The target is a type II toxin-antitoxin system VapC family toxin from a Chloroflexota bacterium.

Target sequence: MALVVLDASVIIAFRDPADALHARAVTAFRAHVSDAFVLPASVYAEALIGPMRHGPQEVASLEQFIADFAMQIIPLTPDIARHAASLRARTPSLRLPDAFVLATGDSLGVGSVLTGDAAWLKFSPRAVLI

Starting nanobody, numbered sequentially along the chain: DVQLVESGGGLVQPGGSLRLSCAASGDLSGLIYMGWYRQAPGKQRELVATIFTSGIPLYADSVKGRFTISRDNAKNTVYLQMNSLRPEDTAVYYCNARFKIGPLSFEDYWGQGTLVTVSS

The two are predicted to dock like this:
């Protein structure tokens, strides 16, 4: 049983059958169904934006999805934030929101970080493109 | 404690069908999903299908379109309808249930297994 960090793109793709990455997101969730899903607080915020624009029913749907998959939301602690700043400082092309996700994964010693963004492969050996 | 009781295995010809059942009993608080794994001789146990308490199913690619998992919430029972069976589906099929018991803490329960043999 490993810990698996989810990027927002994976969550969004899984929840939307019309998303170009939907089938790949479903395959990735199936491959990790016996692992433990970890949701950095920054990813949780990012995933909430669309639902909040559409109304409380969509927010409740996202909350139910998180509960159904037993996802653990991980707070952004000072230690994680310091590590994210270090990653960003060493790598100018790494955006700070992405650095928060990678730093969360590093802090917990996760097996993988699932993303729909191929650029992450050059930022982390834990990154896995779905 | 949780108990899982499987039934429905047996011998069937290629192209045939079988339906597996798994009844769960005991304290089901924290249940995330129930499902089916299988183990063929000399191979590792592999996922066949799961169904989350919400009703969302997930399938292995090798069984998509042939197998259907379903859940009767009132009976806490999951079913695996296996159609168009092939010799490579021959395995012991294990019911599995997974529970969240803490923030990053999980517990798995397993049935005793039921043998499915697909042979002419």
């Amino acid at each position: 049983m490993a810990l698996v960090v989810l990027d927002a793109s994976v969550i969004i793709a899984f929840r939307d059958p019309a998303d170009a990455l939907h089938a790949r997101a479903v395959t990735a969730f199936r491959a990790h169904v016996s692992d433990a899903f970890v949701l950095p607080a920054s990813v949780y915020a990012e995933a909430l934006i669309g639902p909040m624009r559409h109304g409380p029913q969509e927010v409740a749907s996202l909350e139910q999805f998180i509960a159904d998959f037993a996802m653990q939301i991980i707070p952004l602690t000072p230690d994680i934030a310091r590590h994210a700043a270090s990653l960003r400082a060493r790598t100018p092309s790494l955006r700070l929101p992405d650095a928060f996700v990678l730093a969360t994964g590093d802090s917990l010693g996760v097996g993988s970080v699932l993303t729909g963004d191929a650029a992450w492969l050059k930022f982390s050996p834990r990154a896995v493109l779905i | 404690d949780v108990q899982l009781v499987e039934s429905g295995g047996g011998l069937v010809q290629p192209g045939g069908s079988l339906r597996l059942s798994c009844a769960a009993s005991g304290d089901l608080s924290g249940l995330i999903y129930m499902g089916w794994y299988r183990q063929a001789p000399g191979k590792q146990r592999e996922l066949v299908a799961t169904i989350f308490t919400s009703g969302i199913p997930l399938y292995a690619d090798s069984v998509k379109g042939r197998f259907t998992i379903s859940r009767d919430n009132a009976k806490n029972t999951v079913y695996l309808q296996m159609n168009s069976l092939r010799p490579e589906d021959t395995a012991v099929y294990y019911c599995n249930a997974r529970f969240k018991i803490g923030p990053l803490s999980f517990e798995d329960y397993w049935g005793q297994g039921t043998l499915v043999t697909v042979s002419s």

All structures and changes in binding described here are computed predictions, not measurements.

Q: What happens when the binder's Pro57, in CDR2, becomes Thr?

A: The calculation strongly favors the edit, and this candidate becomes the best design so far. Neither residue makes a steady contact with the target, though nearby the binder's Ile56 replaces Ser54 in resting against target Asp68. The contacts do not explain so large a gain; removing proline may let the backbone settle more comfortably.

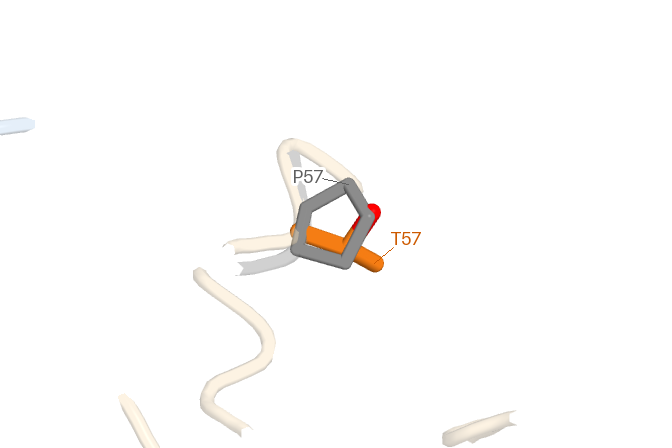
Pro57 to Thr, with no target residue near enough to draw; close-ups show the old side chain gray, the new one orange and target residues blue. The close-ups each come from a single predicted structure, whose polar contacts are dashed; the description keeps to bonds found in a majority of the models.

Q: With Thr57 kept, how does its neighbor take the edit Leu58 to Pro?

A: The predicted effect is strongly negative. Leucine lies against target Phe14, whereas the proline candidate cannot be placed reliably on the target. Proline probably gives up that hydrophobic contact and may also distort the backbone.

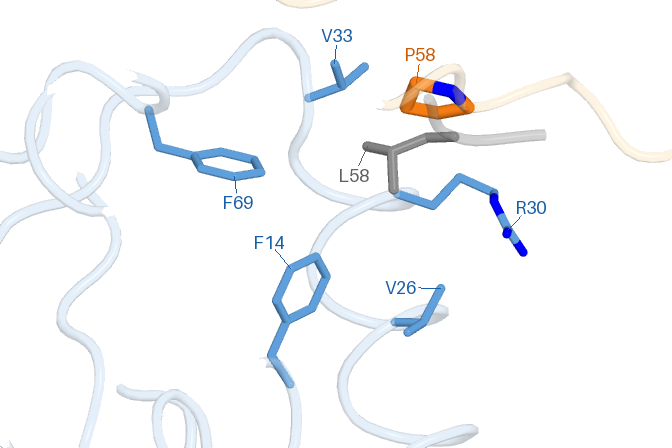
Leu58 to Pro, with target Phe14, Arg30 and Phe69.

Q: How do Ile32 to Val, Tyr33 to Asp, Ser54 to Asp and Arg98 to Lys, spanning all three CDRs, fare together?

A: This is a far poorer predicted binder. Before the edits, Ile32 touches target Ala70, Tyr33 and Arg98 hydrogen-bond to the backbone of the target's Val33 to Asp35 loop, and Ser54 bonds to target Asp68. Afterward there is no dependable model of the complex, and no single edit can be blamed.

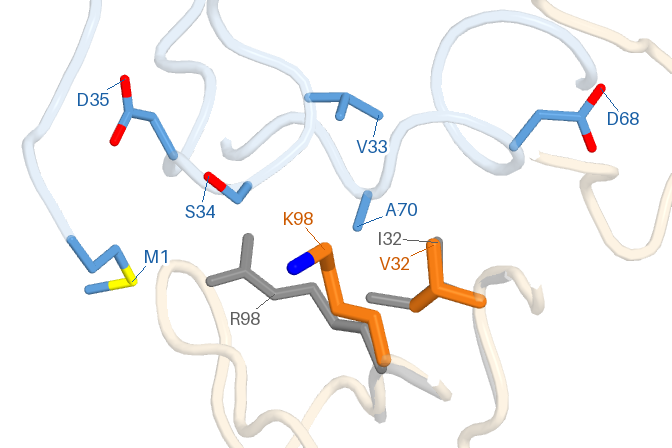
Arg98 to Lys and Ile32 to Val, overlaid on the earlier design's pose, with target Ser34, Asp35 and Ala70.

Q: What about Tyr33 to Leu alone, in CDR1?

A: It is expected to hurt badly. Tyrosine both rests on target Val33 and hydrogen-bonds to its backbone, while leucine only grazes it. The binder's Phe52 also loses that valine, and a new bond from framework Tyr37 to target Ser34 does not compensate. A flat ring seems to fit here better than a branched chain.

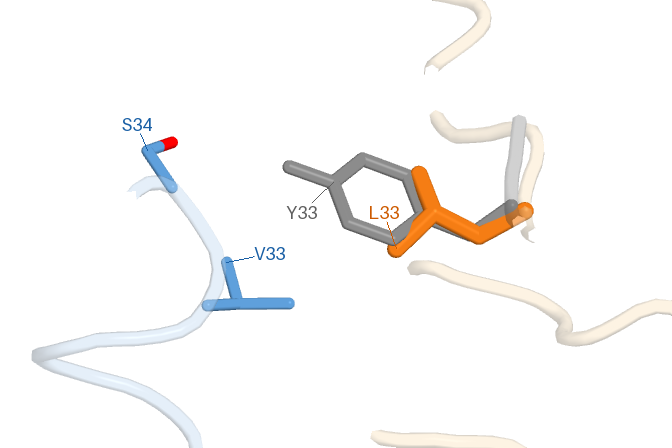
Tyr33 to Leu, with target Val33 and Ser34.

Q: How does Ser54 to Asp, in CDR2, do by itself?

A: The calculation strongly disfavors it. The serine's hydrogen bond to target Asp68 gives way to two negative charges side by side, and the binder's Ile56 loses contact with that aspartate. Repulsion in place of a hydrogen bond is the likely cause.

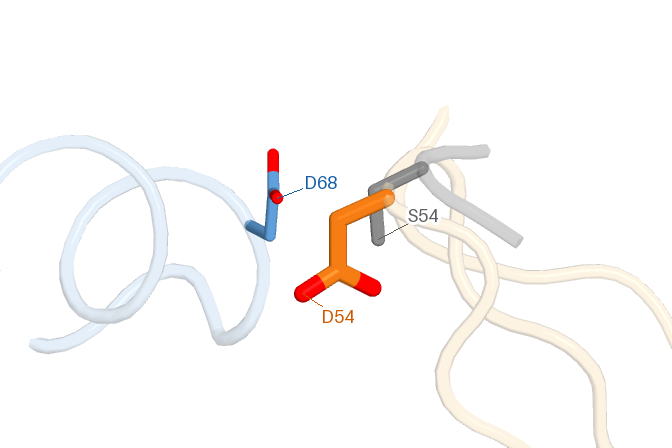
Ser54 to Asp, with target Asp68.

Q: What comes of combining Ile32 to Val and Tyr33 to His in CDR1, Ile56 to Leu in CDR2, and Asp108 to Asn in CDR3?

A: The result is a better predicted binder, and all four edits carry forward. Val32 keeps target Ala70, and His33 keeps a ring against target Val33 without the hydrogen bond. Position 56 moves from target Asp68 to Phe69, a more natural partner for a hydrophobic side chain, and the binder's Leu58 joins it there. Asn108 has no steady contact. Elsewhere, Tyr37 bonds to target Ser34 and Ser54 meets target Gln64, while Phe52 leaves target Val33. Better cover for Phe69 may matter, but no edit is isolated.

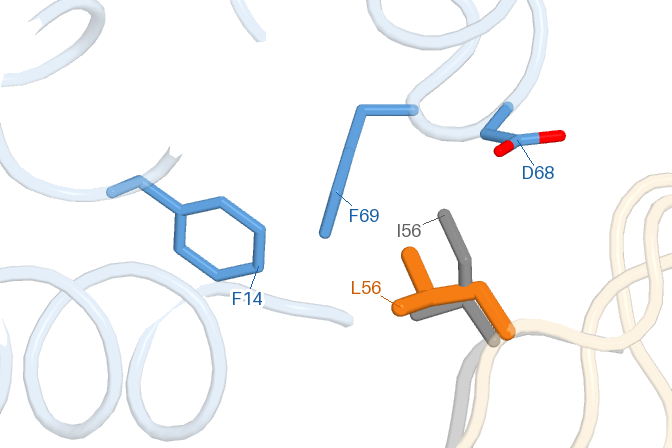
Ile56 to Leu, with target Phe14, Asp68 and Phe69.

Q: What does Pro103 to Ile do in CDR3?

A: The predicted effect is about neutral, so proline stays. Either residue leans on target Gln72, and an added contact between the binder's Leu104 and target Val38 brings no clear benefit.

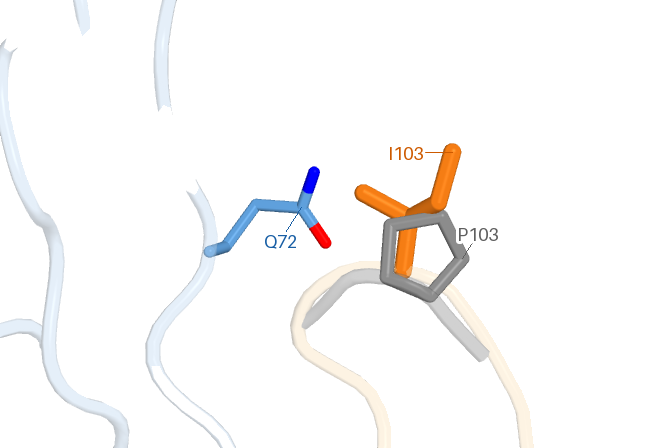
Pro103 to Ile, with target Gln72.

Q: How does Arg98 to Lys, in CDR3, fare as a single edit?

A: It is disfavored by the calculation. Arginine hydrogen-bonds to the backbone of target Ser34 and Asp35; lysine bonds to that of Val33 and Asp35. The binder's His33 and Asn108 gain bonds to the same loop, but Ser54 loses target Gln64 and Leu104 loses target Leu3. Since the charge is unchanged, arginine's broad, flat guanidinium group may be what suits this loop.

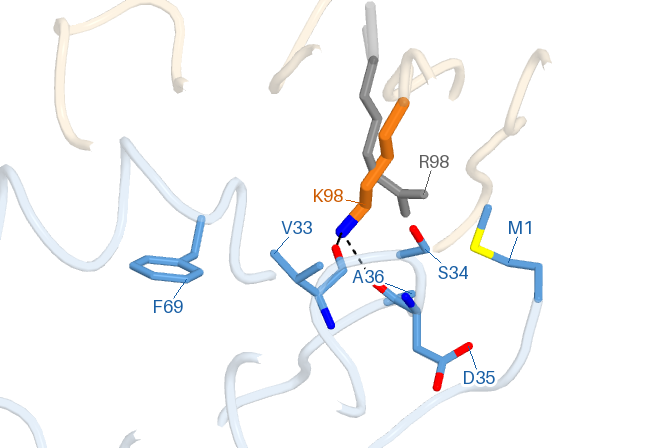
Arg98 to Lys, with target Val33, Ser34 and Asp35.

Q: What is the effect of Thr53 to Gln in CDR2?

A: The edit is expected to help, and it joins the best design so far. Both residues only brush target Asp68. Their neighbors change, however: Phe52 regains target Val33, and Ser54 adds a backbone hydrogen bond to target Asp68. The benefit is probably indirect, through how the loop sits.

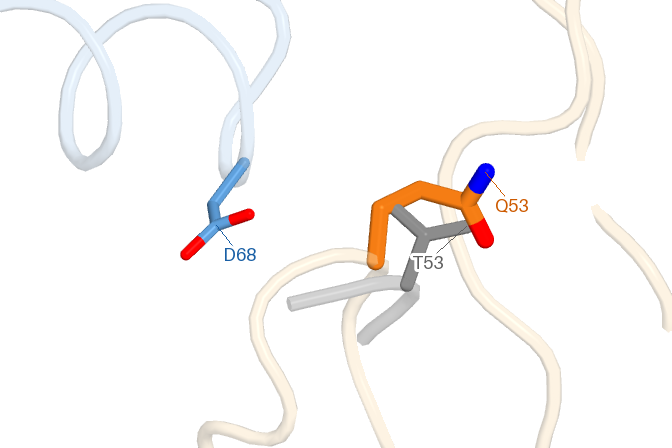
Thr53 to Gln, with target Asp68.

Q: With Gln53 in place, what does Arg98 to Lys do?

A: The predicted effect is again negative. Lysine once more trades the backbone bond at target Ser34 for one at Val33. Although Asn108 picks up a bond to target Ser34, Tyr37 loses its own, and Leu56 comes away from target Phe14. The preference for arginine thus holds in two backgrounds.

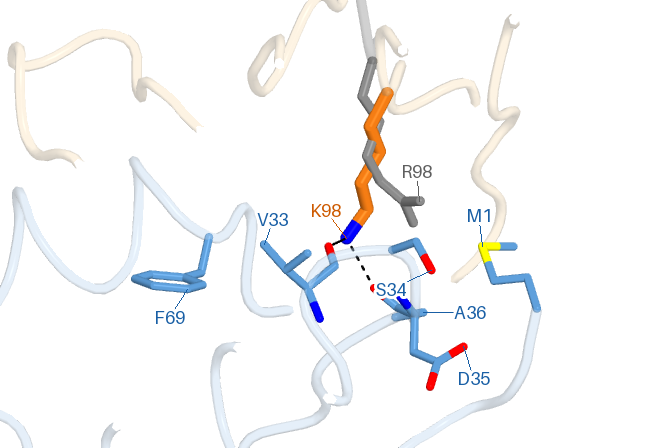
Arg98 to Lys, with target Met1, Val33, Ser34 and Asp35.

Q: What happens with His33 to Leu, Thr50 to Pro, Phe52 to Leu and Leu104 to Tyr, spread over the three CDRs?

A: Together they make a poorer predicted binder. Tyr104 adds target Val38 and Ile74 to its contacts, but Leu33 scarcely reaches target Val33 and Leu52 loses it. Position 50 stays peripheral. Target Arg30 finds new backbone partners while losing the binder's Tyr59 and its salt bridge with Asp61. These losses may outweigh the tyrosine's wider reach, though the edits cannot be separated.

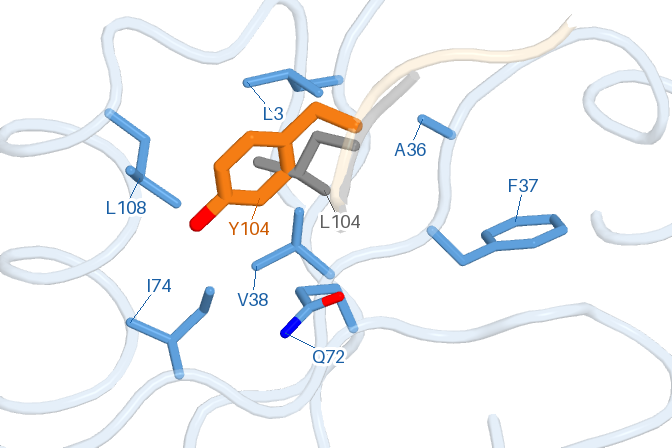
Leu104 to Tyr, with target Leu3, Val38, Gln72 and Ile74.

Q: How does CDR2 respond to Leu58 to Ser?

A: The edit is expected to hurt a great deal. Leucine sits among target Phe14, Arg30 and Phe69, whereas the small, polar serine makes only glancing contact with Arg30. Along with the proline result, this suggests that the space between these target helices needs a well-fitting hydrophobic side chain.

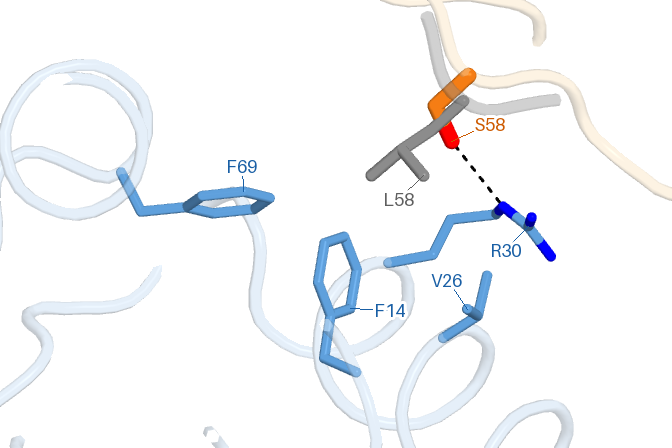
Leu58 to Ser, with target Phe14, Val26, Arg30 and Phe69.

Q: What about Ser54 to Lys and Leu58 to Trp in CDR2, with Arg98 to Gln and Lys100 to Phe in CDR3?

A: The calculation heavily disfavors this candidate. It has no trustworthy bound structure, so its contacts are unknown. The edits replace the leucine against target Phe14 and Phe69 and three residues that hydrogen-bond to the target: Ser54 to Asp68, Arg98 to Ser34 and Asp35, and Lys100 to Ala70 and Gln72. Any of them could contribute.

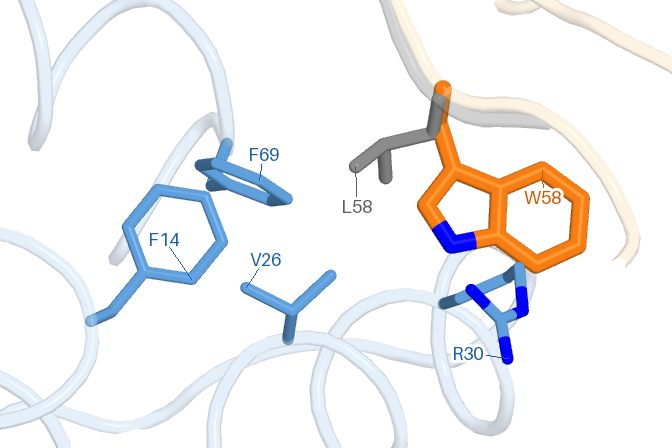
Leu58 to Trp, overlaid on the earlier design's pose, with target Phe14, Arg30 and Phe69.

Q: How does Ser54 to Tyr fare alongside the CDR3 edits Pro103 to Leu, Leu104 to Met and Phe106 to Leu?

A: The predicted effect is large and negative. Tyr54 reaches target Ala67 but lacks serine's side-chain bond to Asp68. Leu103 keeps target Gln72 and Met104 adds target Leu108, while Leu106 retains target Ala36 but loses Met1 and Ala70. The binder's His33 and Arg98 also loosen their hold on the target loop. Losing the serine hydroxyl and the phenylalanine ring could both be costly, but neither is tested alone here.

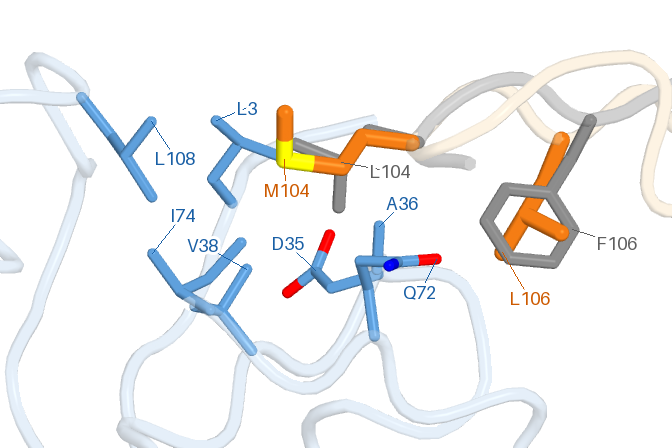
Leu104 to Met and Phe106 to Leu, with target Leu3, Ala36, Gln72 and Leu108.

Q: What follows from Phe52 to Trp in CDR2, plus Arg98 to Tyr, Lys100 to Tyr and Pro103 to Thr in CDR3?

A: The candidate is a much poorer predicted binder. Tyr98 preserves the bonds to the target loop, but Trp52 loses target Asp68, Tyr100 drops the backbone bond to target Ala70, and Thr103 leaves target Gln72. The binder's Ser54 and Leu58 lose contacts too, so the larger rings may shift CDR2 out of place.

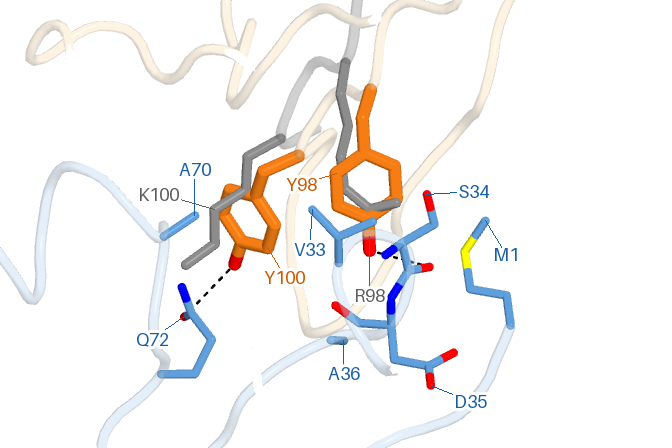
Arg98 to Tyr and Lys100 to Tyr, with target Ser34, Asp35, Ala70 and Gln72.

Q: What does Pro103 to Gln do in CDR3?

A: The calculation has no clear preference, and proline is retained. Glutamine lies against target Gln72 just as proline and isoleucine do, which suggests a tolerant position.

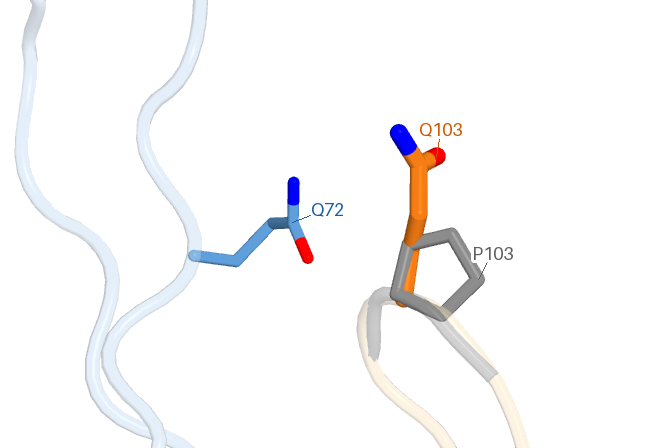
Pro103 to Gln, with target Gln72.

The best design overall carries Ile32 to Val, Tyr33 to His, Thr53 to Gln, Ile56 to Leu, Pro57 to Thr and Asp108 to Asn. It is a far better predicted binder than the start, with a confidently modelled interface.

Final sequence: DVQLVESGGGLVQPGGSLRLSCAASGDLSGLVHMGWYRQAPGKQRELVATIFQSGLTLYADSVKGRFTISRDNAKNTVYLQMNSLRPEDTAVYYCNARFKIGPLSFENYWGQGTLVTVSS

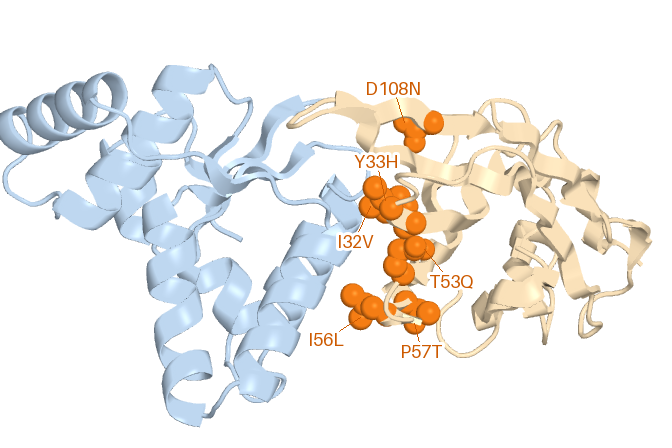
The final complex, with the target pale blue, the binder pale orange and side chains that differ from the start as orange spheres.

The predictions favor a binder that covers target Phe14 and Phe69 with hydrophobic side chains, most clearly Leu58, supported by Leu56 and Phe52. Around that patch they favor serine at 54 to bond with target Asp68, arginine at 98 for the backbone of target Ser34 and Asp35, and a ring at 33 against target Val33. Thr57 and Gln53 are favored despite making little or no contact.

Other modelled contacts are not tested singly. The binder's Leu47, Tyr59 and Asp61 surround target Arg30, Lys100 bonds to target Ala70 and Gln72, and the hydrophobic Leu104 and Phe106 cover target Leu3 and Ala36. Binder position 103 accepts proline, isoleucine or glutamine about equally.

The predictions argue against a negative charge at binder position 54, serine or proline at 58, leucine at 33, and even the conservative lysine at 98. Every combination that introduces a larger aromatic side chain is also disfavored, though the rings themselves cannot be singled out.